Scientist: How does an antibody grip a surface where oily leucine, methionine and proline side chains lie among charged groups and exposed backbone? The target is a DUF1878 family protein from Bacillaceae.

Target sequence: MEKRMAKLEYHRSLLLQMVDESKNPFYSLVIAADLAKEEVEEVLSLCEELNKEYEKQKAEGLTIFTPLLLHFAGMLHPRLPLEKTIDALLKQRLFVPLMQEFKKLIETIPSS

Starting Fv: VH: QVQLQESGPGLVKPSQTLSLTCSFSGFSLSTSGMGVGWIRQPSGKGLEWLAYIYYNDDKEYNPSLKSRLTISKDTSKNQVSLKITSVTAADTAVYFCARVFRTLIDYWGQGTLVTVSS VL: DIQMTQSTSSLSASVGDRVTITCRASQRVGLGLAWYQQKPGKAVKLLIYYTLALASGVPSRFSGSGSGTDYTLTISSLQQEDFATYFCQQSETVHPTFGQGTKLEIK

A model of the two together, with the target as the first chain:
Amino acid sequence: MEKRMAKLEYHRSLLLQMVDESKNPFYSLVIAADLAKEEVEEVLSLCEELNKEYEKQKAEGLTIFTPLLLHFAGMLHPRLPLEKTIDALLKQRLFVPLMQEFKKLIETIPSS
Amino acid sequence: QVQLQESGPGLVKPSQTLSLTCSFSGFSLSTSGMGVGWIRQPSGKGLEWLAYIYYNDDKEYNPSLKSRLTISKDTSKNQVSLKITSVTAADTAVYFCARVFRTLIDYWGQGTLVTVSS
Amino acid sequence: DIQMTQSTSSLSASVGDRVTITCRASQRVGLGLAWYQQKPGKAVKLLIYYTLALASGVPSRFSGSGSGTDYTLTISSLQQEDFATYFCQQSETVHPTFGQGTKLEIK
Repeated sequence: MEKRMAKLEYHRSLLLQMVDESKNPFYSLVIAADLAKEEVEEVLSLCEELNKEYEKQKAEGLTIFTPLLLHFAGMLHPRLPLEKTIDALLKQRLFVPLMQEFKKLIETIPSS
Repeated sequence: QVQLQESGPGLVKPSQTLSLTCSFSGFSLSTSGMGVGWIRQPSGKGLEWLAYIYYNDDKEYNPSLKSRLTISKDTSKNQVSLKITSVTAADTAVYFCARVFRTLIDYWGQGTLVTVSS
Repeated sequence: DIQMTQSTSSLSASVGDRVTITCRASQRVGLGLAWYQQKPGKAVKLLIYYTLALASGVPSRFSGSGSGTDYTLTISSLQQEDFATYFCQQSETVHPTFGQGTKLEIK
């Protein structure tokens, strides 16, 4: 068990040296944040649920999506930074319309 | 009603190990995303985060103190414990435990004073 | 680490005043900011989370905002029970950091 894990970790480190992180920035964040498979599935499921709600609200004529952004921020895995994760999902072309809306909202957070 | 209560020794001698226990009610540490953390505040000073422990036994430590900190949980007893080794006068503070959900700290205990003195 | 700075350590005001407390982050934290109220002998109370969201049971006179690296807590009409120390905290990373606190005192 320990010998197999050490070999796998070594091979993993070699593969990471071979990878172009700019092509898969969300997966690069997942690896850097040390997320388990189930945790990644939770993040993607969250995005899928919010994407379906976004499309529904857009079709119904809503133009304010701050509640979806707050939902995403509140449910996102703690080791994933919000703005970096949004940017990484966009660059990896995952949930693009939703993540574009979130990025716009973050850039326009009102001051009182 | 979410409640957290700290218990500790009150007085600890330099170089000893400080042990703290957080007993909580009104929530379960088995809930996904849920955790408990420790924060301290020296007299008249700001708050300093120490550690989190999450439902899945993931742990996060303040890097400046990590070598001296150990956090653990007993989910069946609704308790979280913190140990700080090799204490000095700089460790004199009020110690709070608090609930964290993902990155949000929402409920705090009242705090317990620990004095490090010979 | 992301450093949080509250440059004002104490602030005097009267009941009914509009009060603004400022917190600066060493880098942009966006929605990753919370505000807390601390009174002697009482548990610390969450007021604002995700920079702008009001915590359950917190009066609507409290509000939060932010732009760039500057974040504010505003109390629109100060009440007797609002005299306390206020802390900001970044929640953008799993390693939270706190501002030094601003003590709000009776003028």

Colleague: It has to cover the oily parts without leaving buried polar groups unpaired. All structures and binding outcomes here are computed, not measured. Numbering runs sequentially along each chain.

Scientist: VH Arg102, in CDR-H3, touches target Met75 and Pro78 and hydrogen-bonds to the Met75 backbone. VL Arg28, in CDR-L1, forms a salt bridge with target Glu83 and a hydrogen bond to the Ile106 backbone. Suppose someone swaps in VH Arg102→Lys and VL Arg28→Ile. Is that an upgrade?

Colleague: No, a predicted downgrade, so the starting Fv remains the parent, the design we build on. No reliable pose emerges. Isoleucine cannot form the salt bridge and lysine offers fewer hydrogen bonds, but either replacement could be responsible.

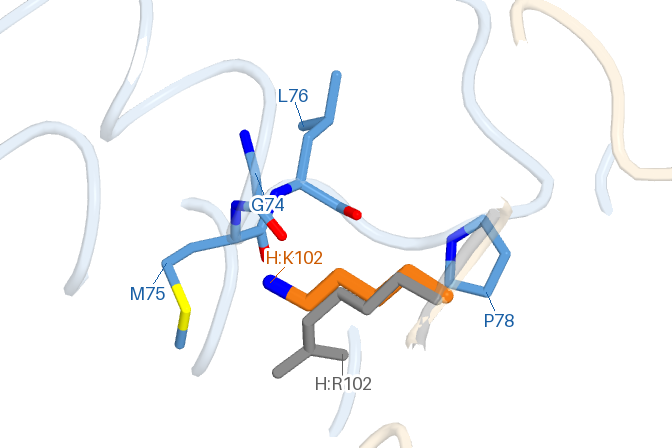
VH Arg102→Lys laid onto the parent's pose, with the old side chain gray, the new one orange, and target Gly74, Met75, Leu76 and Pro78 blue. Here and below, any dashes link polar atoms that lie close in one sampled model; the text follows the consensus of the predictions, so the two can differ.

Scientist: In CDR-L2, VL Leu52 rests on target Leu70, while VL Ala53 has no steady contact. Does VL Leu52→Phe with VL Ala53→Val gain or lose affinity?

Colleague: It gains predicted affinity and becomes the parent. The phenylalanine reaches target Thr66 and Ile109, the valine takes over Leu70, and VL Tyr50 adds a hydrogen bond to the target's Gly74 backbone. Together they probably cover more nonpolar surface.

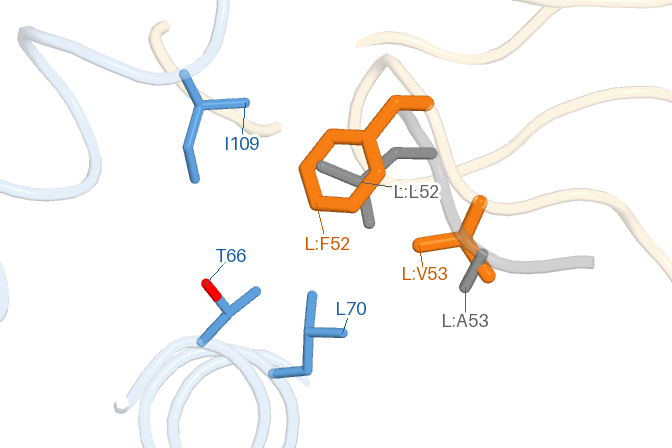
VL Leu52→Phe and Ala53→Val with target Thr66, Leu70 and Ile109.

Scientist: VH Glu60, in CDR-H2, forms a salt bridge with target Arg79. Is binding better after VH Glu60→Tyr, or not?

Colleague: It's predicted to be worse. Tyrosine lies against that arginine and hydrogen-bonds to it, but these neutral contacts apparently don't repay the lost charge pairing.

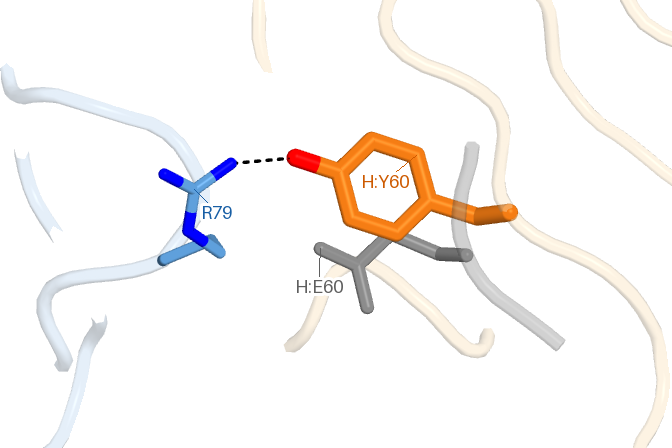
VH Glu60→Tyr with target Arg79.

Scientist: VL Arg28 pairs with target Glu83, and VL Val94, in CDR-L3, sits against target Pro78. Would VL Arg28→Asn with VL Val94→Phe be an upgrade?

Colleague: No, a large predicted downgrade, with no dependable pose. Asparagine gives up the charge, and phenylalanine may crowd the target loop, though their effects can't be separated.

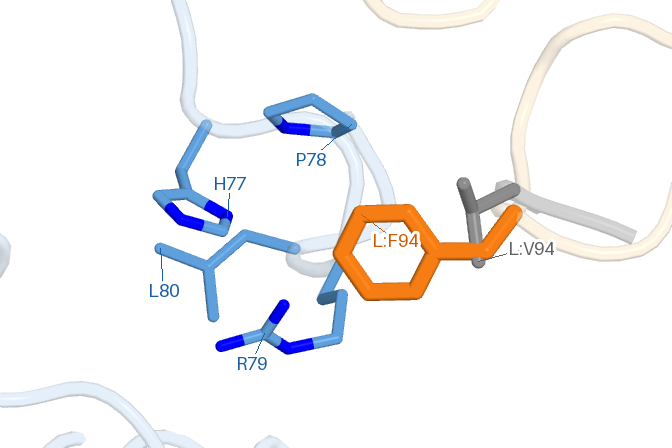
VL Val94→Phe laid onto the parent's pose, with target His77, Pro78, Arg79 and Leu80.

Scientist: In this parent, VH Arg102 lies against target Met75 and Pro78. Does VH Arg102→Gly gain or lose affinity?

Colleague: It loses a great deal of predicted affinity, and its placement is uncertain. Glycine removes the side chain's packing and may also loosen CDR-H3.

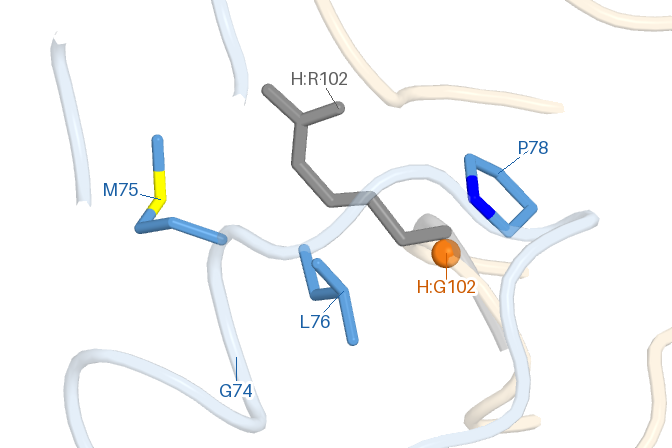
VH Arg102→Gly laid onto the parent's pose, with target Gly74, Met75, Leu76 and Pro78.

Scientist: VH Val100, also in CDR-H3, makes no lasting target contact. Is binding better after VH Val100→Leu?

Colleague: No, modelled binding is worse. Leucine makes no lasting contact either, so the contacts don't explain the loss.

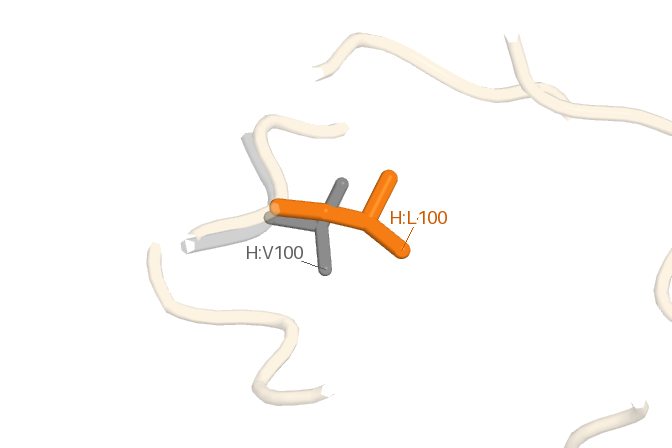
VH Val100→Leu, with no target residue close enough to draw.

Scientist: VH Ser32, in CDR-H1, has no regular partner on the target. Suppose someone swaps in VH Ser32→Lys. Is that an upgrade?

Colleague: Yes, a predicted upgrade, and this design becomes the parent. Lysine forms a salt bridge with Glu42 on a target helix, although VL Phe52 loses touch with target Thr66. The longer, positive side chain probably helps by reaching a charge that serine cannot.

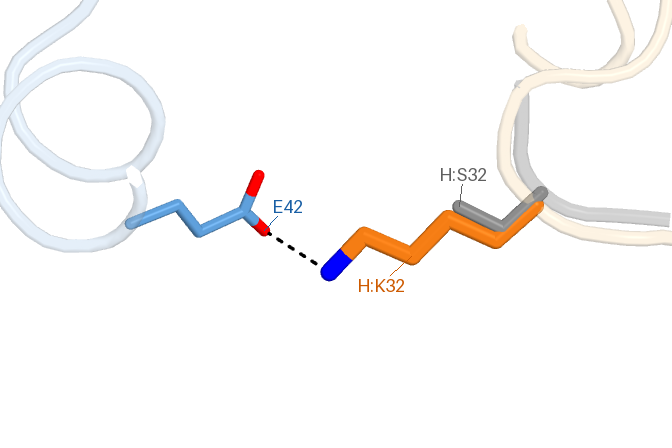
VH Ser32→Lys with target Glu42.

Scientist: VL Gly30, in CDR-L1, only grazes target Glu83 and Ile109, and VL Val53 rests on target Leu70. Does VL Gly30→Ser with VL Val53→Ile gain or lose affinity?

Colleague: It loses predicted affinity. Serine hydrogen-bonds to target Glu83 and isoleucine keeps the Leu70 contact, but VL Arg28 stops packing against that glutamate. The new bond may come at a neighbor's expense, though neither replacement can be blamed alone.

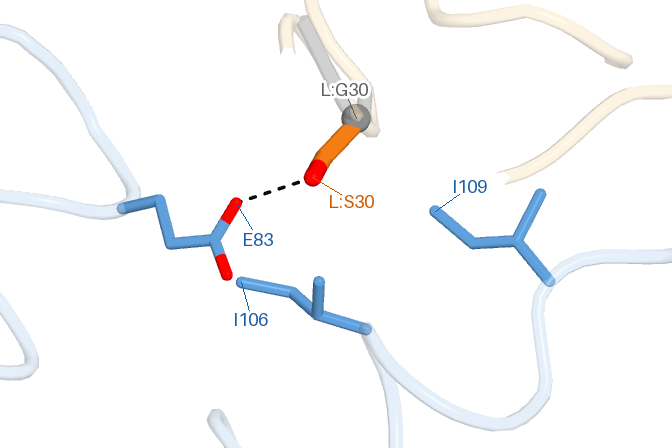
VL Gly30→Ser with target Glu83, Ile106 and Ile109.

Scientist: With VH Lys32 in place, VH Glu60 both lies against target Arg79 and pairs with its charge. Is binding better after VH Glu60→Tyr in this setting?

Colleague: No, it's computed to be worse. Tyrosine again touches and hydrogen-bonds to the arginine, and VL Phe52 regains target Thr66. A loss in both parents suggests that the negative charge matters here.

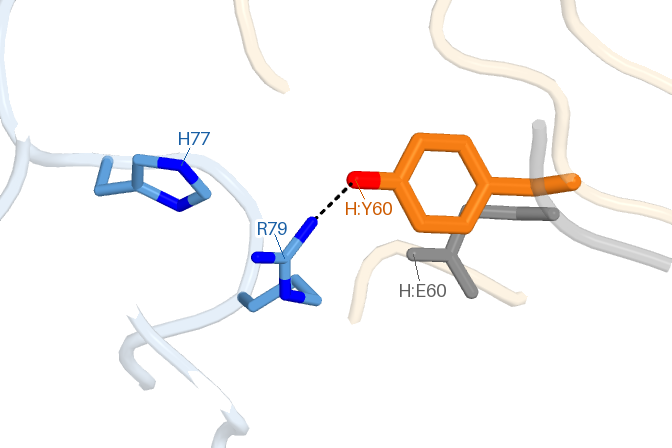
VH Glu60→Tyr with target His77 and Arg79.

Scientist: VH Arg102 now rests on target Met75. Would VH Arg102→Gly be an upgrade for this parent?

Colleague: No, a steep predicted downgrade. Glycine only brushes target Pro78, and the pose shifts. VL Arg28 loses its packing against target Glu83, and VL Gly66 loses a backbone hydrogen bond with target Pro110. VH Arg102 may therefore help seat the whole Fv.

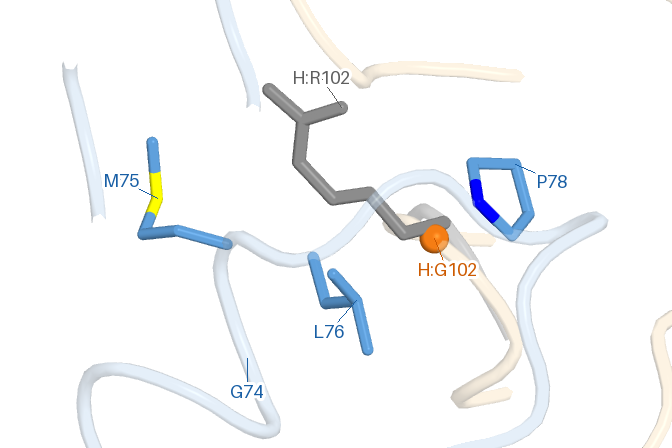
VH Arg102→Gly with target Gly74, Met75, Leu76 and Pro78.

Scientist: VH Arg102→Phe puts an aromatic ring where arginine meets target Met75. Does that gain or lose affinity?

Colleague: It loses heavily in the predictions, and no trustworthy pose results. Bulk alone seems insufficient, perhaps because a rigid ring lacks arginine's flexible reach and polar tip.

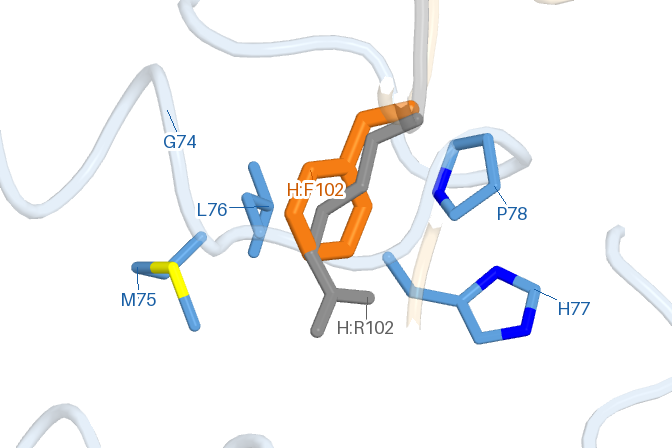
VH Arg102→Phe laid onto the parent's pose, with target Gly74 through Pro78.

Scientist: VL Glu92, in CDR-L3, touches target Pro81 and hydrogen-bonds to the backbone of Leu82 and Glu83. Is binding better after VL Glu92→Trp, or not?

Colleague: It's predicted to be far worse, with no settled pose. A carboxylate can accept hydrogen bonds from backbone NH groups. Tryptophan can't do that job and is probably too bulky here.

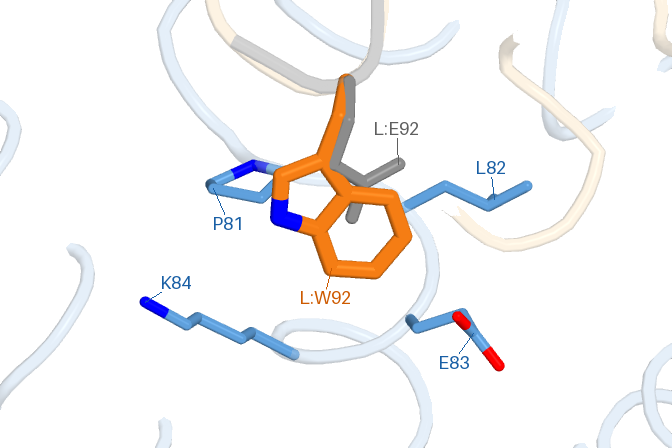
VL Glu92→Trp laid onto the parent's pose, with target Pro81, Leu82, Glu83 and Lys84.

Scientist: VH Tyr54, in CDR-H2, lies on target Pro78, while VL Leu31, in CDR-L1, nestles among target Leu69, Leu82 and Ile109. Suppose someone swaps in VH Tyr54→Met and VL Leu31→Phe. Is that an upgrade?

Colleague: No, a large computed downgrade, and the new contacts are uncertain. Methionine gives up the ring against proline, and phenylalanine may fit leucine's niche poorly. Either or both could matter.

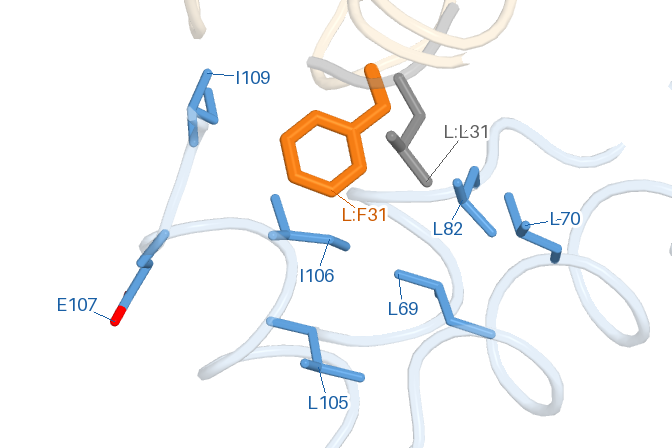
VL Leu31→Phe with target residues including Leu69, Leu70, Leu82 and Ile109.

Scientist: VH Arg102→Val puts a short, branched side chain at the contact with target Met75. Does it gain or lose affinity?

Colleague: Predicted affinity falls sharply, without a convincing pose. Alongside glycine and phenylalanine, this suggests that the position needs some combination of arginine's length, charge and hydrogen bonding.

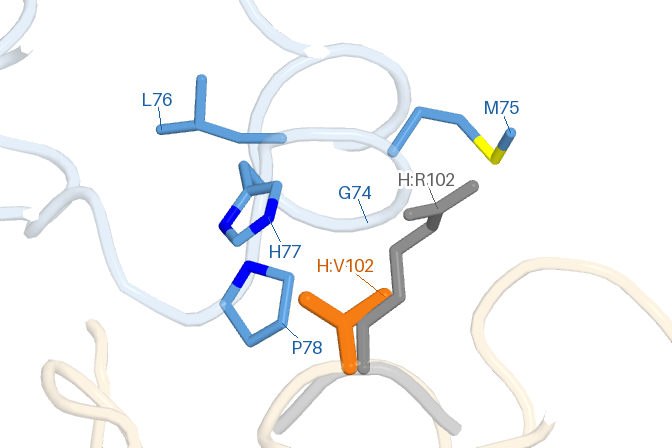
VH Arg102→Val laid onto the parent's pose, with target Gly74 through Pro78.

Scientist: VL Gly32, in CDR-L1, has no stable target contact. Is binding better after VL Gly32→Met, or not?

Colleague: Far better in the predictions, yes, and the replacement is kept. Methionine settles against target Leu82, and VH Arg102 recovers its hydrogen bond to the target's Met75 backbone. Packing is lost between VL Phe52 and target Pro110, and between VL Arg28 and target Glu83, whose salt bridge survives. Methionine probably fills space that glycine leaves empty beside the nonpolar patch.

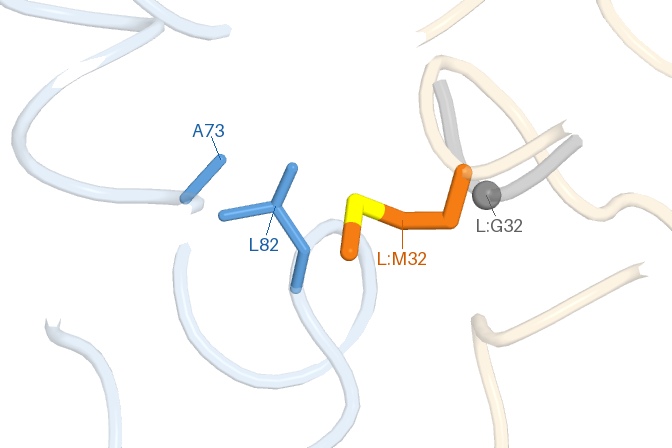
VL Gly32→Met with target Ala73 and Leu82.

Scientist: Which design comes out best overall?

Colleague: The one carrying VH Ser32→Lys with VL Gly32→Met, Leu52→Phe and Ala53→Val. It is predicted to bind far better than the starting Fv, and its interface is modelled with confidence.

Its sequence: VH: QVQLQESGPGLVKPSQTLSLTCSFSGFSLSTKGMGVGWIRQPSGKGLEWLAYIYYNDDKEYNPSLKSRLTISKDTSKNQVSLKITSVTAADTAVYFCARVFRTLIDYWGQGTLVTVSS VL: DIQMTQSTSSLSASVGDRVTITCRASQRVGLMLAWYQQKPGKAVKLLIYYTFVLASGVPSRFSGSGSGTDYTLTISSLQQEDFATYFCQQSETVHPTFGQGTKLEIK

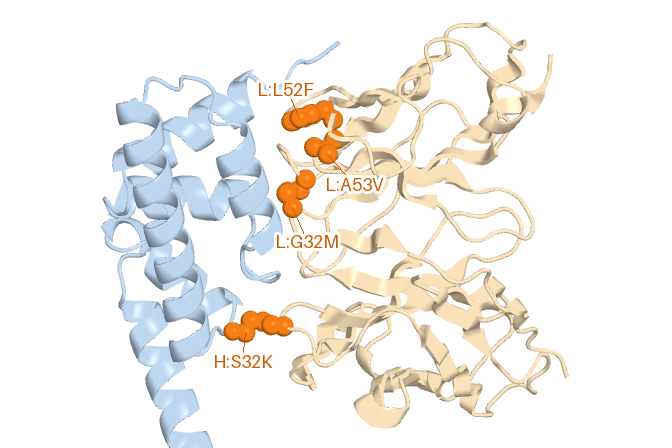
The whole final complex, with the target pale blue, the binder pale orange, and side chains that differ from the start as orange spheres.

Scientist: So what does this target want from a binder?

Colleague: The predictions favor fuller nonpolar coverage of target Leu69, Leu70, Leu82 and Ile109, supplied by VL Leu31, Met32, Tyr50, Phe52 and Val53. The evidence for the last two applies only to the pair. Along the target stretch from Met75 to Glu83, they favor side chains that both pack and hydrogen-bond to backbone, namely VH Arg102 and VL Glu92, while VH Tyr54 and VL Val94 cover target Pro78. They also favor complementary charges: VH Lys32 for target Glu42, VH Glu60 for target Arg79, and probably VL Arg28 for target Glu83.

They argue against trading a salt bridge for a neutral contact, putting glycine, valine or phenylalanine at VH position 102, or placing tryptophan at VL position 92. Extra bulk deserves caution at VL positions 31, 53 and 94, though those losses come from paired replacements, and even at VH Val100, which has no steady target contact. The single replacements that improve predicted binding both give a small, unengaged position a side chain suited to the target surface within its reach.